Student: The target is TsaE, a tRNA threonylcarbamoyladenosine biosynthesis protein from Pseudomonadota: MAVVAQYDCFLADEAATLNLGQALAAHLAAPLVVWLEGDLGAGKTTLVRGLLRGLGHHGAVKSPTYALVESYRPPNNSMEINHFDLYRFTHPDEWVDAGLDELFHPEAVCLIEWPQQGGSHVPAADLRLALSHAEPGRQLTLSAHSAHAAACLHPLDLSIWQK

The starting nanobody is: QVQLQESGGGLVQAGGSLRLSCAASAAIFKNYPLGWYRQAPGKERAAAAAALSDDKTWAADSVKGRFTISRDNAKNTVYLQMNSLKPEDTAVYYCAAYLGGGGFNQYWGQGTQVTVSS

Co-folded model of the target and the binder:
């Protein structure tokens, strides 16, 4: 499916990344597959932390590099949030061996770091969040690949991050 | 067995209106977002409109202000009201249920032809 909608944002610092994640939280709706793209240290996990904070989660949020997935059911929301990190995959079939398909269901929003490591087993993105270096901060591109992902992003006011 | 069924297509003059219907099974309507896609001759299938709920809807820029998506929860039906139709709106219109697991993981209806004459 081609890109249905795309937005570009500039993130001056970690606080901007957290705040954008928090803004996204109000507009995401299950089921949704989100790919988080970018190099180590690009801010992917910081974006997830902001998102979970916006849904009322107050505990620690770290990338589940060894556990592969960490699941959250934040207060005040019926959505299940499944945060994946596939960085340590040595072969895509580890996806099947770990039974990760079971975490994709009508109440789930799945946030996937390093989706390329799972090859064709990883569900295609509804929403791609791509972080890259930009002087003096980070560029974020939000790309919707389905009509319902575009519907999630449509009411989001990104103007403060587009200056 | 029958999951999505479109109806309401046809031939209409430019400036006219049509309402498409997509009747969904109860399981599909309850659990999955529904949307409308269209495929014009020689083009790829493109998203036209989506409804996450009664209050959370979206329409593509090319049809914004002219097409309105709505839901009838009692009938498990989604509608696409198409006003001010133009010849470039000529396409096969598909209802689709997003099953999760990415943009290609959709259950598609069989499609209904809309033809807008000059």
């Amino acid at each position: 499916m081609a890109v249905v909608a795309q937005y570009d944002c500039f993130l001056a610092d970690e606080a901007a990344t957290l705040n954008l994640g928090q803004a996204l939280a109000a507009h995401l709706a299950a089921p949704l597959v989100v790919w988080l793209e970018g190099d180590l240290g690009a801010g992917k996990t910081t974006l997830v932390r902001g998102l979970l904070r916006g849904l009322g989660h107050h505990g620690a949020v770290k990338s589940p590099t060894y556990a592969l997935v960490e699941s959250y059911r934040p207060p005040n929301n019926s959505m299940e949030i499944n945060h994946f990190d596939l960085y340590r995959f040595t072969h895509p079939d580890e996806w099947v061996d770990a039974g990760l398909d079971e975490l994709f269901h009508p109440e789930a929003v799945c946030l996937i770091e390093w989706p390329q490591q799972g090859g064709s087993h990883v569900p295609a993105a509804d929403l791609r969040l791509a972080l890259s270096h930009a002087e003096p901060g980070r560029q974020l591109t939000l790309s919707a690949h389905s009509a319902h992902a575009a519907a999630c992003l449509h009411p989001l006011d990104l103007s403060i991050w587009q200056k | 067995q029958v999951q999505l069924q479109e109806s309401g297509g046809g031939l209409v003059q430019a400036g006219g209106s049509l309402r498409l219907s997509c009747a969904a099974s109860a399981a599909i309507f309850k659990n999955y977002p529904l949307g409308w896609y269209r495929q014009a001759p020689g083009k790829e299938r493109a998203a036209a409109a989506a409804a996450l709920s009664d209050d959370k809807t979206w329409a593509a820029d090319s049809v914004k202000g002219r097409f309105t998506i709505s839901r009838d929860n009692a009938k498990n039906t989604v509608y696409l009201q198409m006003n001010s139709l133009k010849p470039e709106d000529t396409a096969v219109y598909y209802c689709a249920a997003y099953l999760g697991g990415g943009g290609f993981n959709q259950y598609w209806g069989q499609g209904t032809q809309v033809t807008v004459s000059s």

How does it sit?

Tutor: It has no reliable placement on the target. All structures and binding effects here, however believable, are computed rather than measured. Numbering runs sequentially along each chain, and residues are the binder's unless marked as the target's.

Student: What does W58Y in CDR2 do?

Tutor: W58 has no assignable contacts, and the change is predicted to weaken binding. This design is also unplaced, so contacts offer no explanation. The start remains the parent.

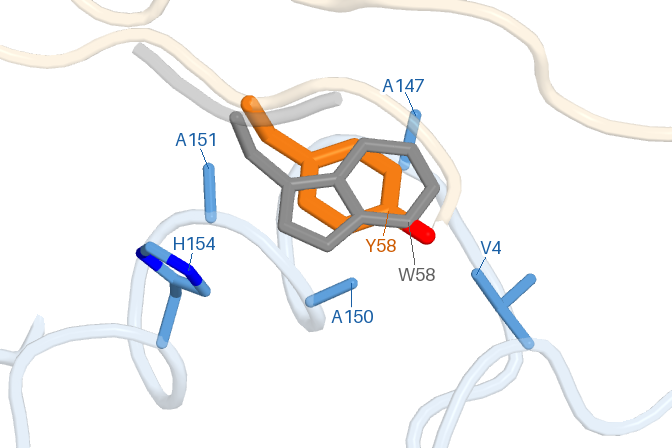
W58Y near target V4, A147, A150, A151 and H154, with the old side chain gray, the new orange and target residues blue. Here and below, any dashes link polar atoms that lie close in one sampled model; some don't hold up in repeat predictions, and the text doesn't count them.

Student: And Y32W, L52V and G101Y, one in each CDR?

Tutor: From that unplaced start, they are predicted to strengthen binding greatly, making this the parent. W32 lies against target loop residues P31, H105 and P106, V52 meets target helix residues A151 and C152, and Y101 grazes target P123. A broad indole plausibly suits those prolines, but no change is isolated.

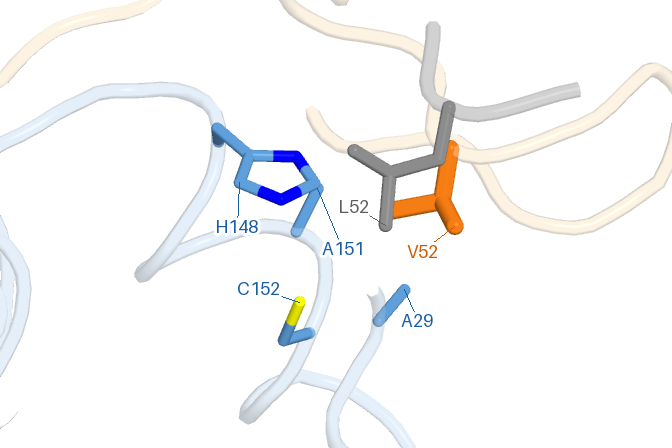
L52V beside target A29, H148, A151 and C152.

Student: What about W58V, L99V and G100N?

Tutor: W58 covers target V4, A147, A150, A151 and H154; L99 and G100 lack steady partners. Predicted binding weakens sharply, with no dependable pose. Valine may be too small to cover that alanine-rich helix face.

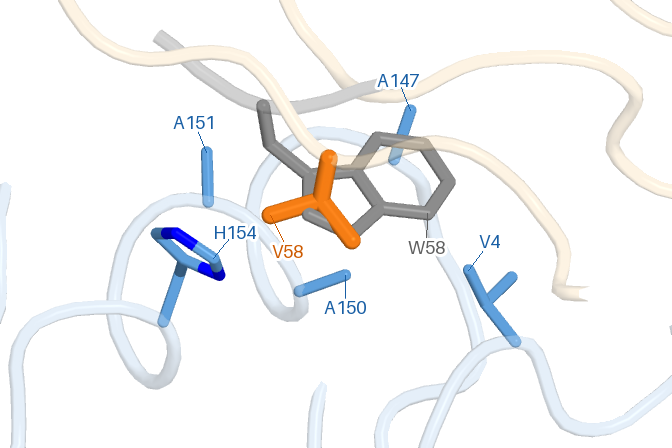
W58V near target V4, A147, A150, A151 and H154.

Student: And F104L in CDR3?

Tutor: Binder F104 only brushes the target's own F104. The change is predicted to strengthen binding and is carried forward. L104 has no persistent target contact, so the contacts leave the gain unexplained.

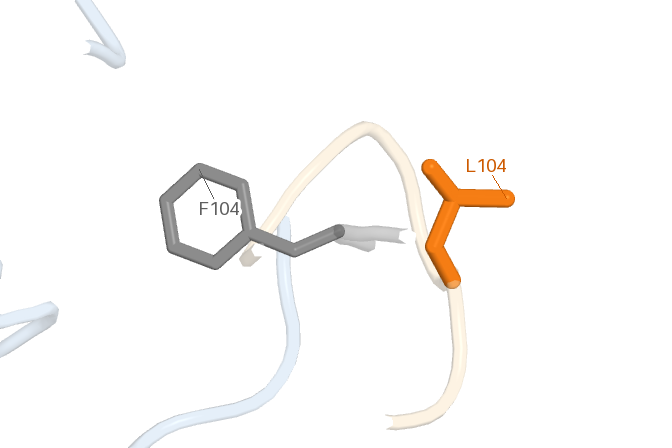
F104L, with the old binder laid onto the new pose and no target residue close enough to draw.

Student: How about P33K, V52L and Y101G?

Tutor: P33 rests on target P31 and H148, V52 on target A151 and C152, and Y101 now on target F104. Binding is predicted to weaken greatly, and the placement becomes uncertain. Losing proline may loosen CDR1, though the other changes could contribute.

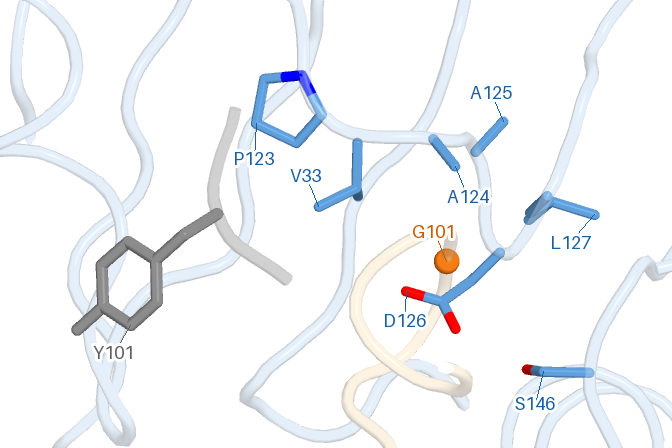
Y101G laid onto the earlier pose, near target V33, P123, A124 and D126.

Student: What of K56L, Y101V and G103F?

Tutor: K56 hydrogen-bonds to the target's H27 backbone and touches its P155; Y101 meets target F104, and G103 skims target A124. Modelled binding is much weaker. L56 keeps target P155 but cannot make that bond, while V101 and F103 only graze the target. W32 loses target H105, and V52 trades target A151 and C152 for H148, suggesting a wider disturbance.

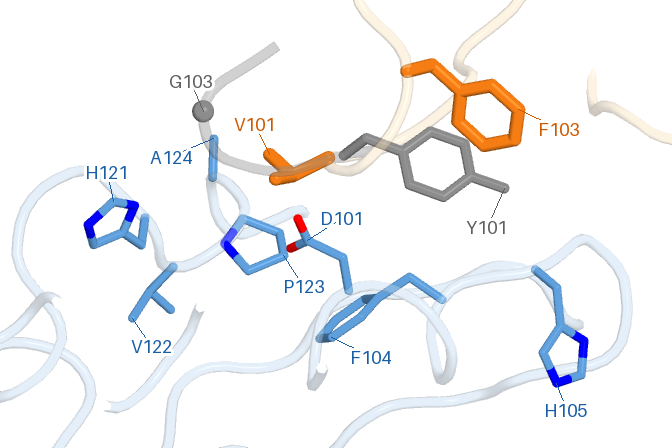
Y101V and G103F near target F104, H105, P123 and A124.

Student: And N31E, W32M and T57L?

Tutor: N31 touches target P106, W32 spans target P31, H105 and P106, and T57 brushes target H154. These changes are predicted to weaken binding severely, leaving no trustworthy pose. Flexible methionine may replace a flat ring poorly.

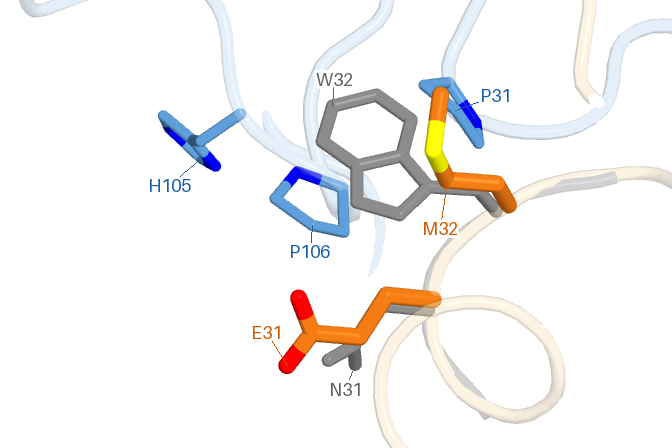
W32M and N31E beside target P31, H105 and P106.

Student: What happens with A50I, Y98W and G103E?

Tutor: A50 sits against target A147; Y98 and G103 lightly touch target D126 and A124, respectively. Predicted binding falls steeply, and no clear pose emerges. All three add bulk, so crowding is possible.

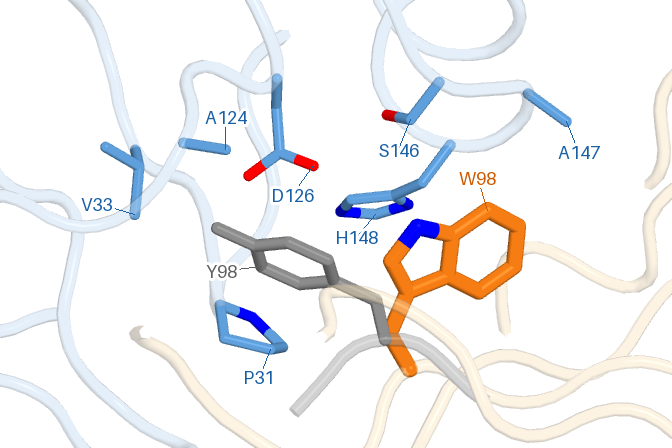
Y98W among target P31, V33, D126 and H148.

Student: Suppose Y98W comes with V52L and Q106L?

Tutor: Y98 skims target D126, V52 meets target A151 and C152, and Q106 has no regular partner. This too is predicted to weaken binding greatly. Without a reliable placement, the cause stays unclear.

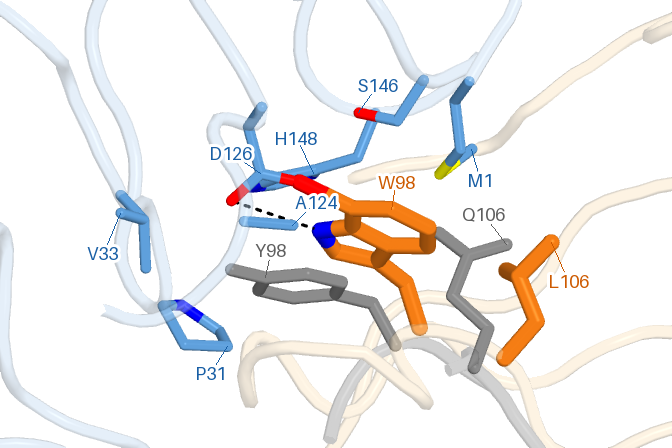
Y98W and Q106L with target M1, P31, D126 and H148.

Student: And Y98H, G102W and G103I?

Tutor: Y98 and G103 have just those light contacts, and G102 has nothing steady. Binding is expected to weaken markedly. H98 grazes target D126 and S146, W102 grazes target F104, I103 finds no lasting partner, and W32 loses target H105. The glycines may permit a loop shape that larger residues resist.

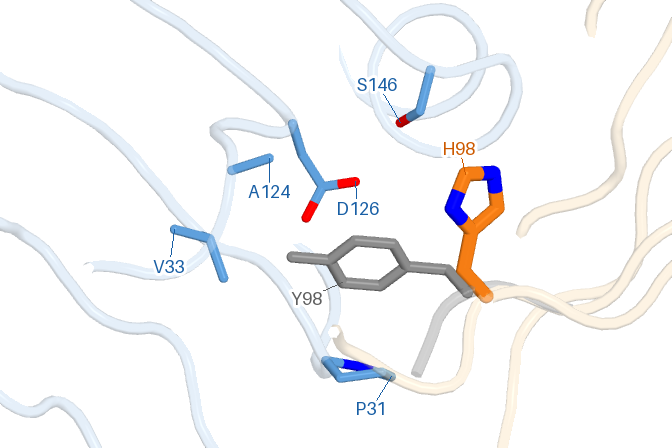
Y98H near target P31, D126 and S146.

Student: What does V52L do alone?

Tutor: V52 nestles against target A151 and C152. Lengthening it is predicted to weaken binding greatly, although L52 keeps both contacts and adds target H148. Leucine may fit awkwardly in this parent's pose, but the contacts don't show why.

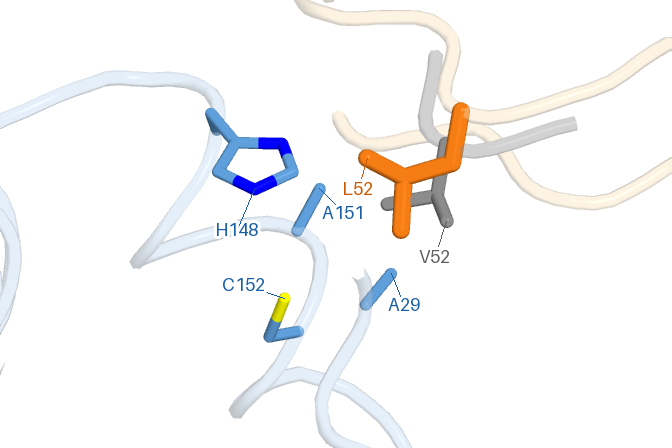
V52L beside target A29, H148, A151 and C152.

Student: How about W32Y, V52L and K56R?

Tutor: W32 covers target P31, H105 and P106, V52 the target helix, and K56 target H27 and P155. Computed binding drops heavily. Y32 retains only target P106, L52 meets target H148 and A151, and R56 keeps the backbone bond but leaves target P155. New contacts from Y98 to target P31 and N105 to target A124 apparently cannot compensate. The smaller ring may matter, but V52L is already costly alone.

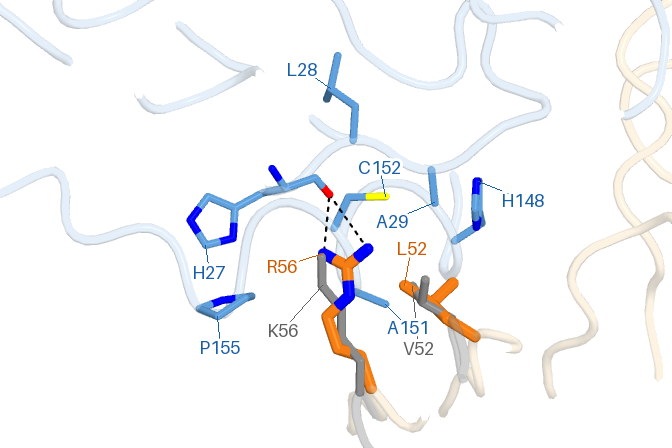
K56R and V52L near target H27, H148, A151 and P155.

Student: And G102A?

Tutor: G102 has no stable target contact, yet the change is predicted to weaken binding sharply. A102 has none either. Glycine can adopt backbone angles unfavorable for alanine, which CDR3 may need here.

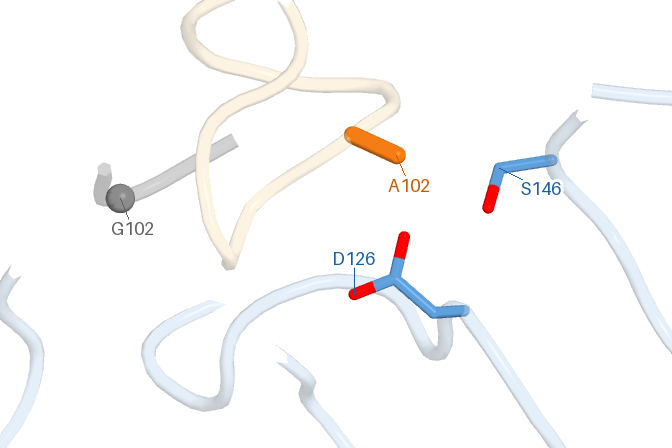
G102A near target D126 and S146, with the old binder laid onto the new pose.

Student: What about N31G, T57L and G103T?

Tutor: N31 rests on target P106, while T57 and G103 brush target H154 and A124. The prediction is far weaker binding, with no settled pose. Lost CDR1 packing or a stiffer CDR3 could be responsible.

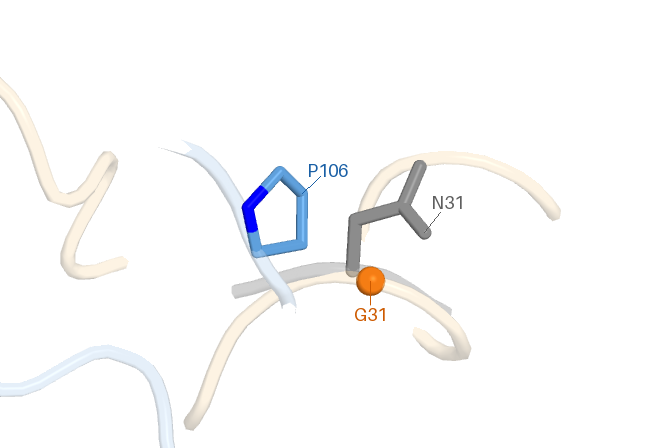
N31G beside target P106.

Student: And K56Y, W58Y and Y101L?

Tutor: K56 bonds to the target's H27 backbone, W58 covers its helix and V4, and Y101 meets its F104. Together the changes are predicted to weaken binding severely. The placement is uncertain, perhaps partly because tyrosine covers less surface than tryptophan.

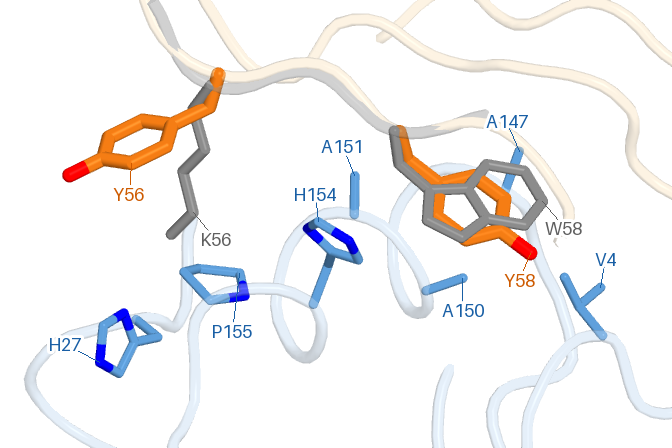
W58Y and K56Y near target V4, H27, A151, H154 and P155.

Student: What about V52L, Y98H and Y101G?

Tutor: V52 contacts target A151 and C152, Y98 just reaches target D126, and Y101 leans on target F104. The combination is predicted to strengthen binding and becomes the parent. The pose shifts. H98 hydrogen-bonds to the target's P31 backbone and D126, and lies against both and its H148. L52 meets target A29, H148, A151 and C152, while G101 skims target V33, F104 and P123. Histidine's compact ring, with two nitrogens, may suit these polar partners. Each change also appears in a losing design, so its value probably depends on its neighbors.

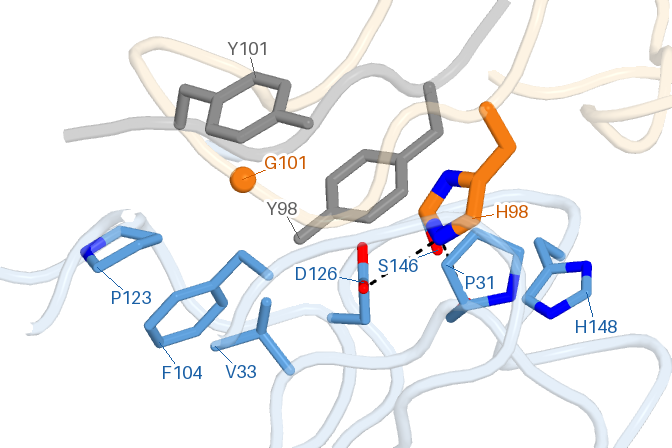
Y98H and Y101G among target P31, F104, P123, D126 and H148.

Student: And W32V, P33E and A50W?

Tutor: W32 covers the target's proline patch, P33 meets target P31 and H148, and A50 target A147. Predicted binding weakens greatly, without a credible pose. Lost ring packing, added charge and crowding could each contribute.

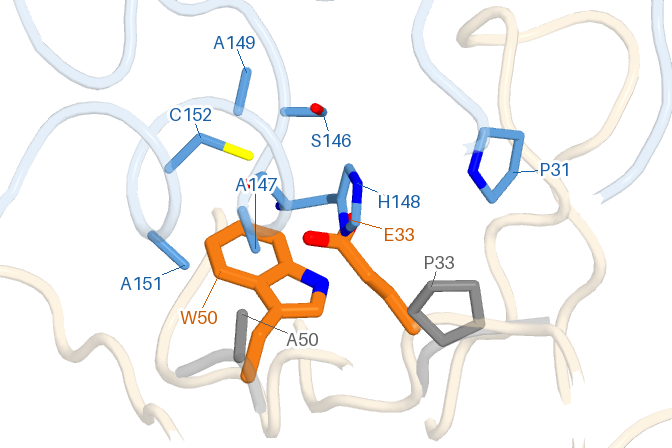
P33E and A50W laid onto the earlier pose, near target P31, A147 and H148.

Student: Which design is best overall?

Tutor: The parent formed by V52L, Y98H and Y101G: QVQLQESGGGLVQAGGSLRLSCAASAAIFKNWPLGWYRQAPGKERAAAAAALSDDKTWAADSVKGRFTISRDNAKNTVYLQMNSLKPEDTAVYYCAAHLGGGGLNQYWGQGTQVTVSS

It differs from the start by Y32W, Y98H and F104L, since positions 52 and 101 have reverted. Its modelled interface is confident, and its predicted binding far stronger.

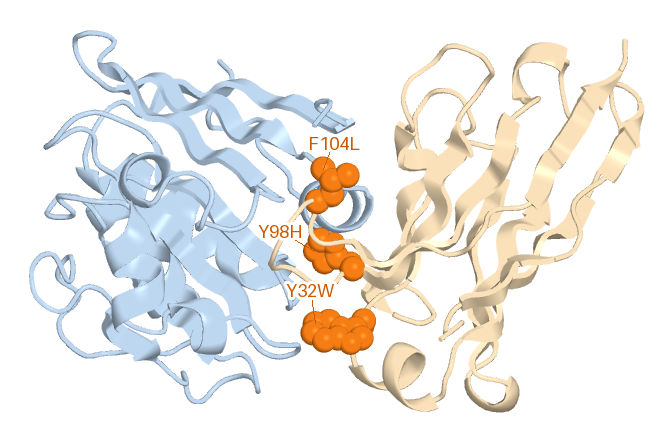
The final complex, target pale blue and binder pale orange, with side chains that differ from the start as orange spheres.

Student: So what does this target want?

Tutor: The predictions favor broad aromatic rings on two patches: W32 on target P31, H105 and P106, flanked by binder N31 and P33, and W58 on the target's alanine-rich helix and V4. Small A47 and A50 fit against target A147, whose backbone bonds to framework Y37. Compact polar residues supply further hydrogen bonds: H98 to target P31 and D126, and N105 to the target's A124 backbone. Position 52 suits an aliphatic side chain matched to the pose, with leucine favored only alongside H98 and G101.

They argue against shrinking either tryptophan, replacing P33 or K56, or enlarging A50 or G103, though that evidence comes mostly from combined changes. They also favor keeping G102, even without a steady target contact.